The surface covered by this binder was a patch of loops and strands, mixing aromatic and charged side chains, on 2-amino-4-hydroxy-6-hydroxymethyldihydropteridine pyrophosphokinase from Chlorobiales, an enzyme of folate synthesis. The binder was a 64-residue minibinder with three helices.

Target sequence: MAPVTAYIGIGSNVGDRLGYLQQAVDHLAQLPGMRVSGASRVYMTEPFGDPNQERYFNAVIAVQTSLDPTDLRTRCKAIEHDLGRPDRYQRWSPRTIDLDILLYSDLCIESDLLVIPHAEMHHRKFVLIPLLDLANPVHPRLRHSIAELLKSCEDHSVPVRLVQELKIRPT

Starting binder: MRNPQEEAARLTPEEKAELRRAIQEAAESADDEPHLSGQTRKQRAVERFLAEWRERLRAEGIPR

Predicted complex (target, then binder):
Amino acid sequence: MAPVTAYIGIGSNVGDRLGYLQQAVDHLAQLPGMRVSGASRVYMTEPFGDPNQERYFNAVIAVQTSLDPTDLRTRCKAIEHDLGRPDRYQRWSPRTIDLDILLYSDLCIESDLLVIPHAEMHHRKFVLIPLLDLANPVHPRLRHSIAELLKSCEDHSVPVRLVQELKIRPT
Amino acid sequence: MRNPQEEAARLTPEEKAELRRAIQEAAESADDEPHLSGQTRKQRAVERFLAEWRERLRAEGIPR
């Protein structure tokens, strides 16, 4: 079974945001049929449109995976659930981590549960900028490179690169 | 060119409350858009709100 490259966006806006991003990387690296092959820098974006919005930390992770897109989604949702578990008596805690499949090889998939390439990735600098730390693939639906999408992106945000970096653990 | 932070600063307190409700509803609607994360749903909600707000002001002739 030949692994393929997928790119996963990760984001957190609650609590120890960098710690949650690092835990997401660690969980991905432990999945069977999966290897984390790259991690972008971490970026923070100013509040988007409402000053009471929490600022996100965002990164993009490159993986080599033998999981098909549906299985990868299921595993990503399980990681979100495990890291986002409510406190003992809080049933409606804010979600602590988002994992989004951005690209899966050059596939195009549209279903109720899974849209690849990610439906919003070309509109979001918090995706495009960290993805460019890792690669400049062609978006298979839009037929433009990530750099070209960034150039035409109407997102006014200015992600700020953090000094702290994510670690890819060996073994 | 649209700047959501600059536009949000121009909202009245009542308009800001409307925006916060729209963001809350988007955050709670995970089952309606299961292919999107909460971050992207909330940003789409802000964009829709501000687009409708701009159109309302233009139609009413309010220069804000």

All structures and outcomes here were computed from models of the interface, and none was measured. Each variant was built on and compared with the reference, meaning the best design up to that point. Substituted residues always belong to the binder, and the partners they touch belong to the target.

The first variant had serine in place of Gln5, which hydrogen-bonded to the backbone of Pro47, and glutamine in place of Glu47, which lay against Phe48 and formed a salt bridge with Arg124. The predicted effect on binding, judged against the reference, was a reduction. The complex could not be modelled reliably, but glutamine lacks the charge for that bridge, and serine may have been too short to reach the target's backbone.

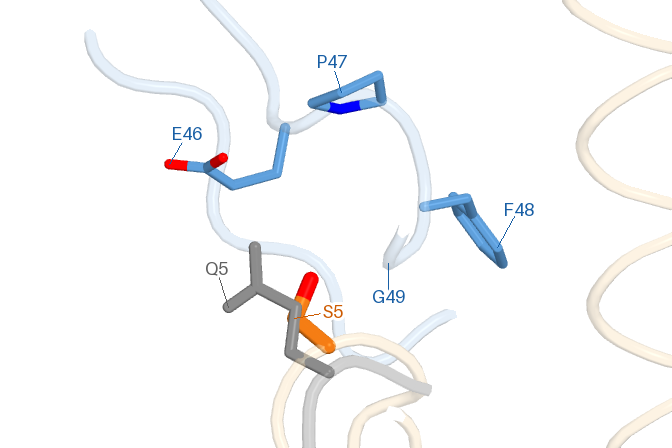
Serine in place of Gln5 beside Pro47 and Phe48, with the old side chain gray, the new one orange and target residues blue. These views use one predicted model apiece and draw its polar contacts as dashes; the discussion ignores those that don't recur across predictions.

Next came tyrosine in place of Ala30, which grazed Arg95, and glutamate in place of Arg41, whose positive charge sat near the same arginine. Following these substitutions, the binder was predicted to bind much more weakly. Its placement was uncertain. Removing a repulsion would ordinarily help, so the bulky tyrosine was a possible cause, though it was not tested alone.

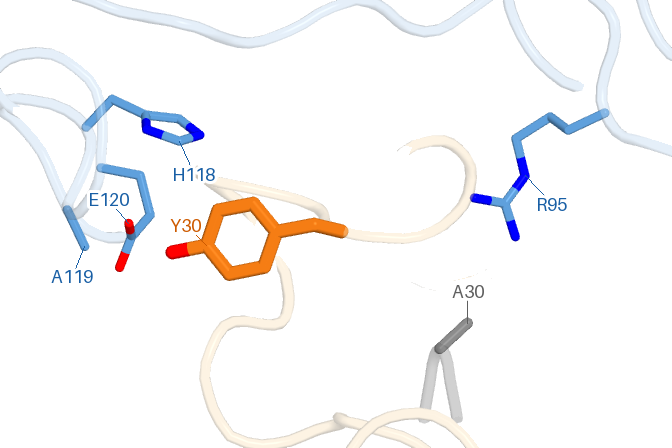
Tyrosine in place of Ala30 near Arg95 and Glu120, with the variant overlaid on the earlier design's pose.

Threonine in place of Asn3, which rested on His156, was paired with lysine in place of Gln43, which contacted Phe48, Arg124 and Phe126 and hydrogen-bonded to the arginine. Adding the pair was expected to make binding weaker. No dependable pose emerged, but a positive charge beside the target's Arg124 may have been unfavorable.

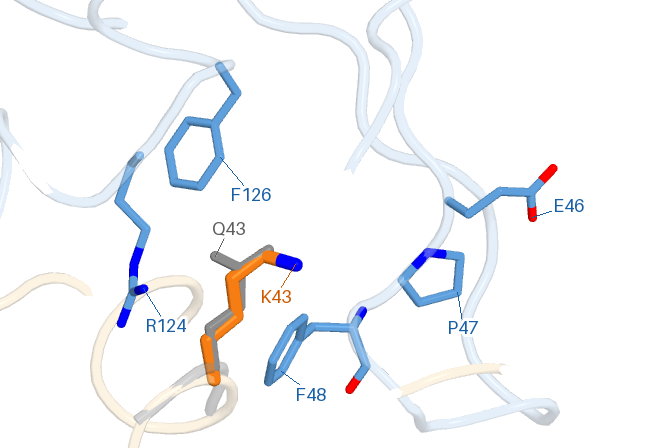
Lysine in place of Gln43, with Phe48, Arg124 and Phe126.

Another variant combined histidine in place of Asn3, aspartate in place of Ala30 and lysine in place of Arg44. The old residues touched His156, brushed Arg95 and formed a salt bridge with Glu120, respectively. Going by the models, the combination probably impaired binding. Each new residue kept its predecessor's contacts, with Asp30 gaining no salt bridge. The binder's Arg2 lost a backbone hydrogen bond to His156, but the cause of the decline was unclear.

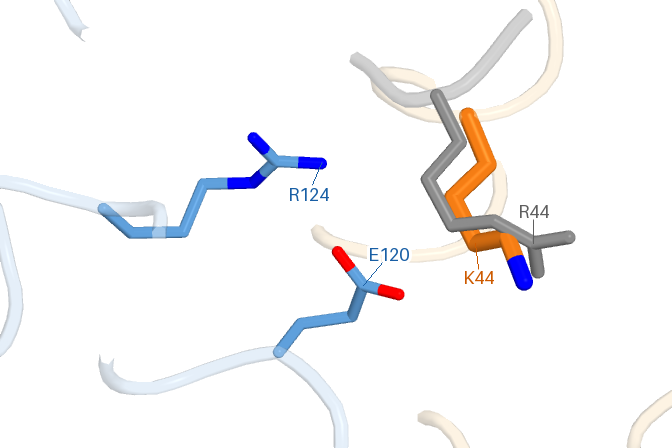
Lysine in place of Arg44, with Glu120 and Arg124.

Histidine in place of Arg2, the residue bonded through its backbone to His156, came with leucine in place of Gln39. That glutamine, early in the third helix, lay against Tyr56 and Phe126 and hydrogen-bonded to Asn58 and, through its backbone, to Asp98. In our computational screen, the pair was predicted to weaken binding. The pose was unreliable, though a leucine side chain could not have supplied the bond to Asn58.

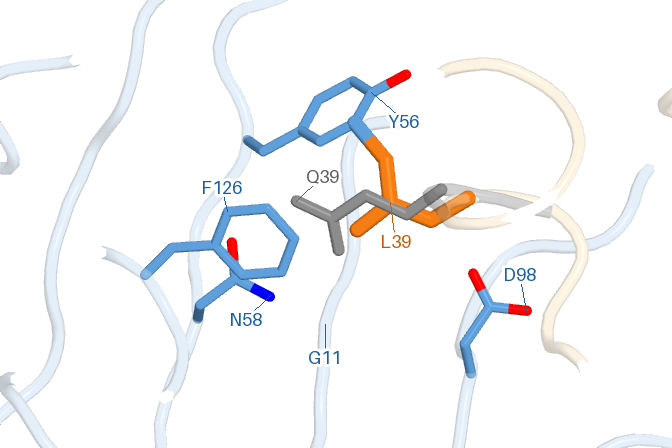
Leucine in place of Gln39, with Tyr56, Asn58, Asp98 and Phe126.

Isoleucine in place of Asn3, next to His156, accompanied aspartate in place of Glu47, the partner of Arg124. With these substitutions, predicted binding weakened. The models did not settle on a position for the binder. Aspartate keeps the charge but is one carbon shorter, and perhaps fell short of the arginine.

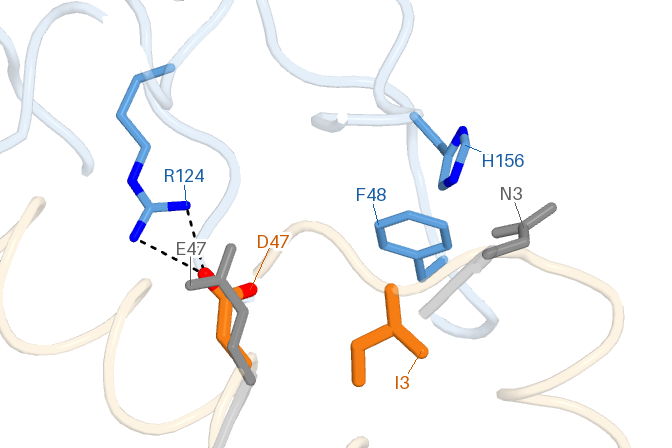
Aspartate in place of Glu47 and isoleucine in place of Asn3, with Phe48, Arg124 and His156.

Phenylalanine in place of Arg2, which bonded to His156, was tried with tyrosine in place of Leu19, a second-helix residue in light contact with Gly49 and Asp50. The computed effect on binding was a reduction. Without a trustworthy pose, neither ring could be singled out.

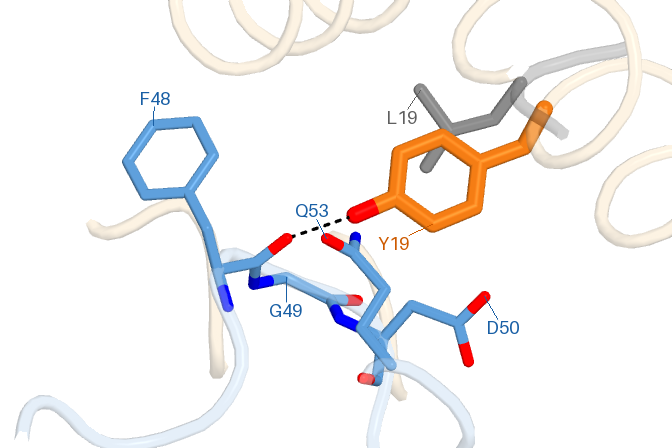
Tyrosine in place of Leu19, with Phe48, Gly49, Asp50 and Gln53.

Tyrosine in place of Leu19, at the edge of Gly49 and Asp50, also appeared with tryptophan in place of Arg41, near Arg95. Following this change, the binder was expected to bind more weakly. The complex was again poorly defined. The tyrosine common to both variants may have crowded the target's loop, although its companions could also have been responsible.

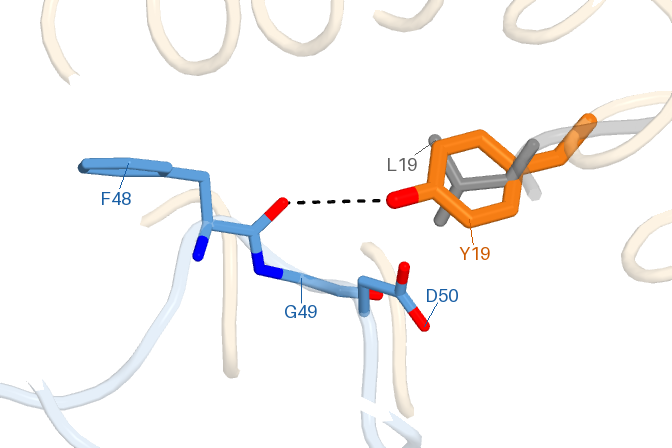
Tyrosine in place of Leu19, with Phe48, Gly49 and Asp50.

A triple variant carried aspartate in place of Asn3, glutamate in place of Ala30 and isoleucine in place of Gln43. The originals had touched His156, skimmed Arg95 and sat among Phe48, Arg124 and Phe126, respectively. Adding all three was predicted to make binding tighter, and this variant became the reference. Asp3 stayed on His156, while Glu30 formed salt bridges with Lys77 and Arg95, despite lying near Glu80. Its extra length over aspartate may have mattered. Ile43 gave up the hydrogen bond to Arg124 but kept the packing, and a hydrophobic side chain plausibly suited the two rings. The binder's Arg2 lost its bond to His156 here too, so that bond seemed dispensable. No substitution could be credited individually.

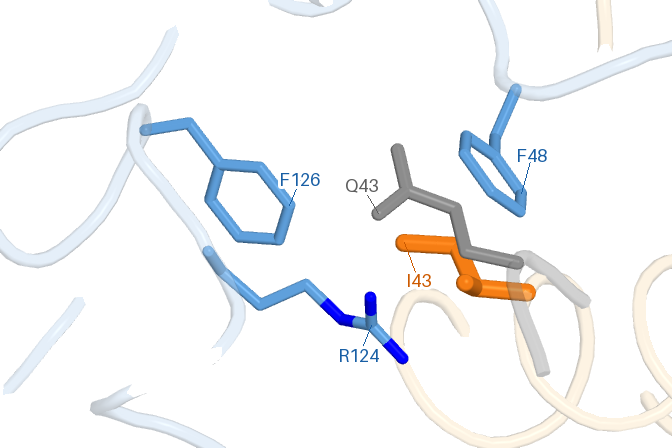
Isoleucine in place of Gln43, with Phe48, Arg124 and Phe126.

Asparagine in place of Gln5, which bonded to the Pro47 backbone, was combined with methionine in place of Lys16, which had no consistent partner. By the models' estimate, the pair probably improved binding, and both were carried forward. Asn5 bonded to the backbones of Pro47 and Gly49, and Met16 lightly touched Gly49, Asp50 and Pro51. The binder's Leu19 and Arg20 settled against Gly49 and Asp50, respectively, while its Thr40 left His118. A closer fit around the target's loop was the likely benefit.

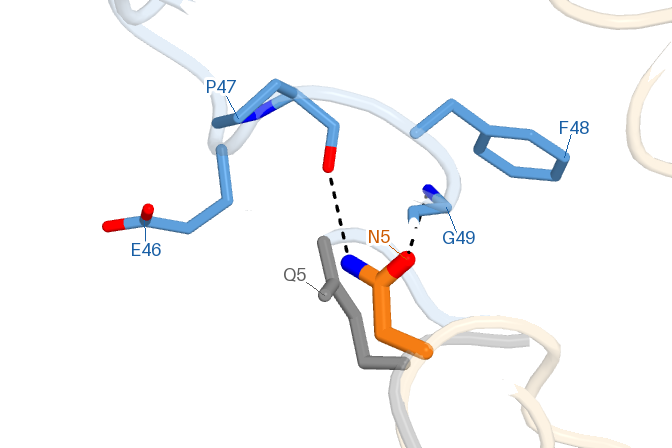
Asparagine in place of Gln5, with Pro47, Phe48 and Gly49.

The next variant had asparagine in place of Ser29, which made no lasting target contact, and serine in place of Gly38, whose backbone bonded to Asp98. Our screen predicted stronger binding, and the pair joined the reference. Neither residue gained a partner, so direct contacts did not explain the result. The binder's Arg41 no longer sat close to Arg95, which may have eased repulsion, and serine might have steadied the start of the third helix.

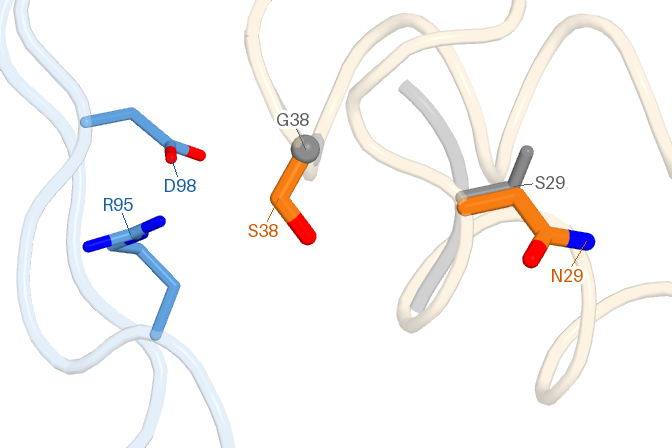
Serine in place of Gly38 and asparagine in place of Ser29, with Arg95 and Asp98.

Phenylalanine in place of Leu19, which rested on Gly49, came with arginine in place of Gln39, the partner of Tyr56, Asn58, Asp98 and Phe126. With these, modelled binding weakened sharply. Phe19 covered Gly49 and Asp50. Arg39 stayed against both rings and bonded to Thr45 and Asn58, but lost the backbone bond to Asp98, suggesting that the longer side chain displaced the start of the helix.

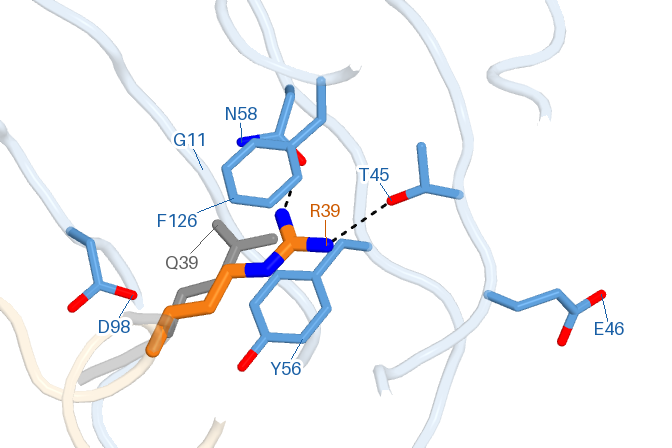
Arginine in place of Gln39, with Thr45, Tyr56, Asn58, Asp98 and Phe126.

Arginine in place of Gln39, beside Asn58, was then combined with alanine in place of His35 and glycine in place of Ser37. In the loop before the third helix, His35 had lain on Leu114 and Val115, while Ser37 touched Asp98 and bonded to Asp100. The predicted effect on binding was a reduction. Ala35 shifted to Leu113 and Leu114, and Gly37 only brushed Asp100. Arg39 kept the Asp98 bond and added bonds to Thr45 and the Glu46 backbone, apparently too little to offset the changes.

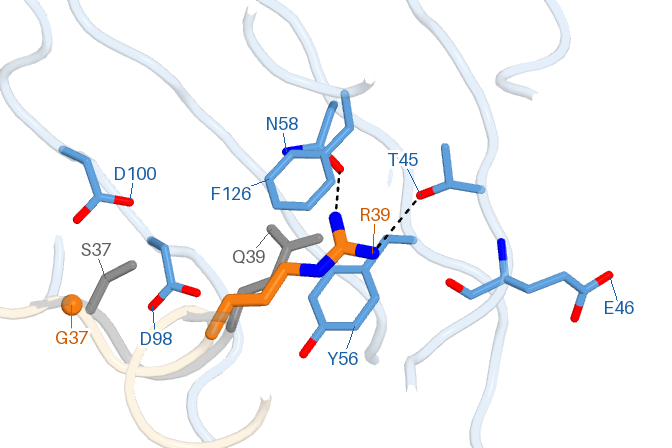
Arginine in place of Gln39 and glycine in place of Ser37, with Thr45, Glu46, Asn58, Asp98 and Asp100.

Aspartate in place of Glu28, which leaned on Trp92 from the second helix, was paired with leucine in place of Gln39, the partner of Asn58. Following these substitutions, the binder was predicted to bind far more weakly. No reliable pose was found, as with the earlier leucine, consistent with a need for a polar side chain at position 39.

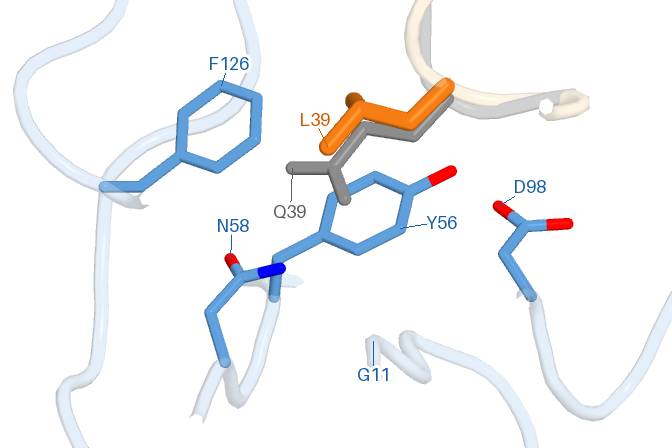
Leucine in place of Gln39 near Tyr56, Asn58 and Phe126, with the variant overlaid on the earlier design's pose.

Alanine in place of His35, on Leu114 and Val115, came with glycine in place of Val46, on Phe48 and Gly49. Adding them was expected to make binding weaker. Ala35 kept both partners, but Gly46 hardly reached Phe48, and the binder's Asn5 lost its bond to Pro47. The binder's Leu50 met Phe48 and its Met1 bonded to His156, but these contacts presumably did not compensate. Glycine also tends to destabilize helices.

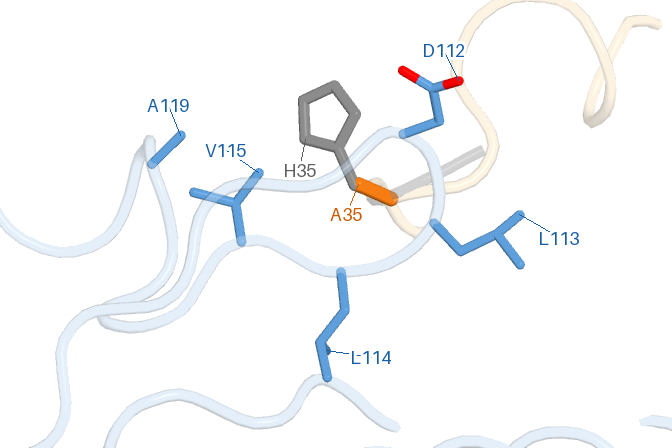
Alanine in place of His35, with Leu113, Leu114 and Val115.

Threonine in place of Ala8, which sat on Gly49, accompanied arginine in place of Gln39, between Tyr56 and Phe126. According to the models, the pair probably impaired binding severely. Thr8 gained a bond to the Gly49 backbone, though the binder's Val46 lost contact with that glycine. Arg39 again reached Thr45 and let go of Asp98, the likelier source of the penalty.

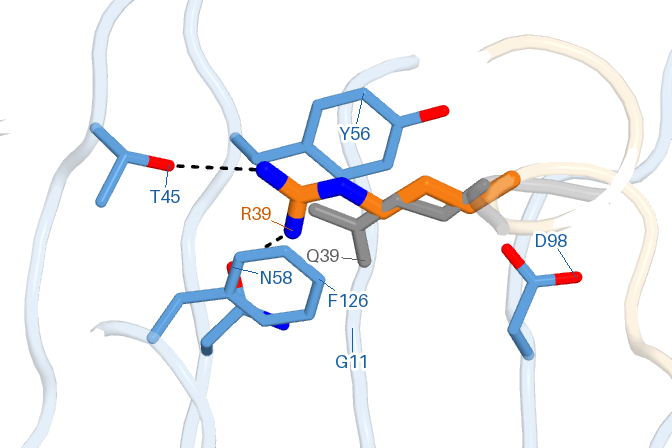
Arginine in place of Gln39, with Thr45, Tyr56, Asn58 and Asp98.

Aspartate in place of Glu28, against Trp92, was also tried with arginine in place of Gln39, beside Asn58 and Asp98. The screen predicted much weaker binding. Asp28 left Trp92 and just grazed Arg91, and Arg39 lacked the Asp98 bond. Both losses may have contributed, despite a renewed salt bridge from the binder's Glu30 to Lys77.

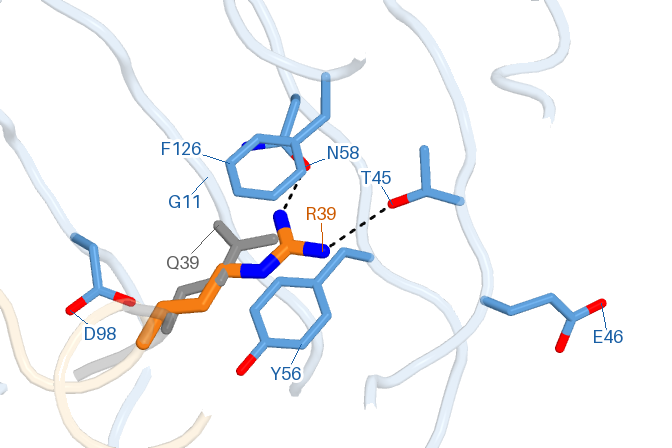
Arginine in place of Gln39, with Tyr56, Asn58, Asp98 and Phe126.

Another variant held only alanine in place of His35, on Leu114 and Val115, and arginine in place of Gln39, beside Asn58 and Asp98. With this pair, computed binding weakened greatly. Ala35 moved to Leu113 and Leu114, and Arg39 lost the Asp98 bond. The earlier variant that also carried Gly37 had kept this bond and suffered less, suggesting that glycine helped accommodate the arginine.

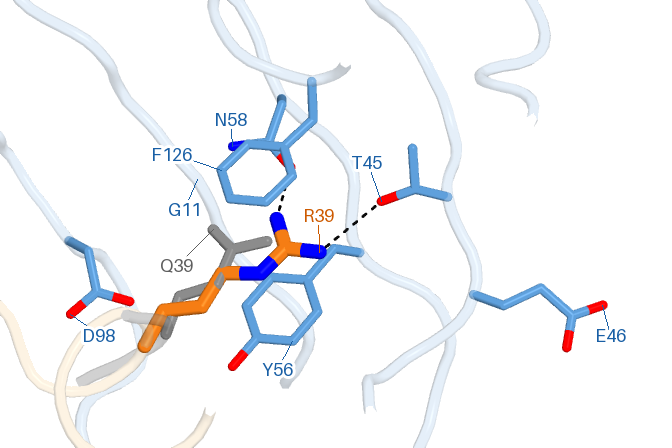
Arginine in place of Gln39, with Thr45, Glu46, Asn58 and Asp98.

Glycine in place of Ser37, which bonded to Asp100, was combined with aspartate in place of Glu28, on Trp92, and arginine in place of Gln39, beside Asn58. The predicted effect on binding was a reduction. Asp28 had no steady partner, Gly37 bonded to Asp100 through its backbone, and Arg39 retained the Asp98 bond while reaching Thr45 and the Glu46 backbone. The decline was milder than without Gly37, again suggesting that a flexible loop partly relieved the strain.

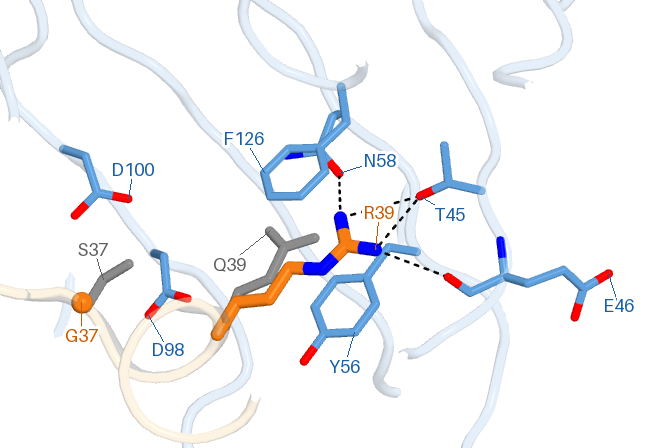
Arginine in place of Gln39 and glycine in place of Ser37, with Glu46, Asn58, Asp98 and Asp100.

The best design overall carried Asp3, Asn5, Met16, Asn29, Glu30, Ser38 and Ile43. It was predicted to bind far better than the starting binder, with a confidently modelled interface.

Final binder: MRDPNEEAARLTPEEMAELRRAIQEAAENEDDEPHLSSQTRKIRAVERFLAEWRERLRAEGIPR

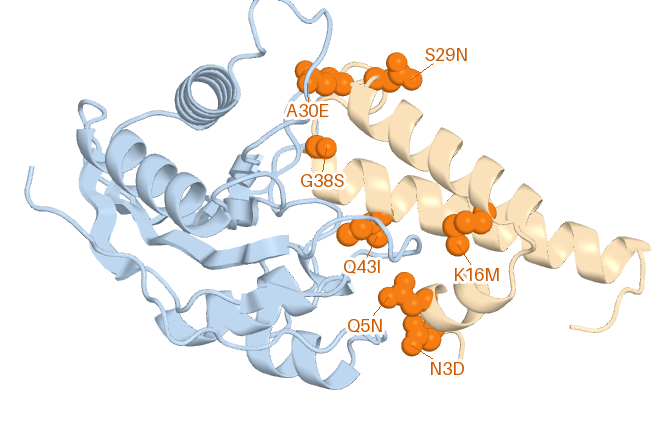
The whole final complex, with the target pale blue, the binder pale orange and side chains that differ from the start shown as orange spheres.

Since substitutions always came in groups, the preferences at single positions remained inferences. The predictions favored an interface centered on the binder's third helix. Position 39 suited glutamine, lying against the target's Tyr56 and Phe126 and bonding to Asn58 and Asp98. Hydrophobic Ile43 and Val46 covered the target's Phe48, while Arg44 and Glu47 paired with its Glu120 and Arg124. In the preceding loop, the binder's His35 lay on Leu114 and Val115, and its Ser37 and Ser38 bonded to Asp100 and Asp98.

Around that core, the models favored a small amide at position 5 for the target's backbone at Pro47 and Gly49, leucine at 19 against Gly49, and glutamates at 28 and 30, long enough to reach Trp92 and Arg95. They argued against leucine or arginine at 39, lysine at 43, glycine at 46, a shortened or neutral side chain at 47 and, less certainly, aromatic rings at 19 or 30. Extra hydrogen bonds did not improve predicted binding when the backbone bond to the target's Asp98 was lost along the way.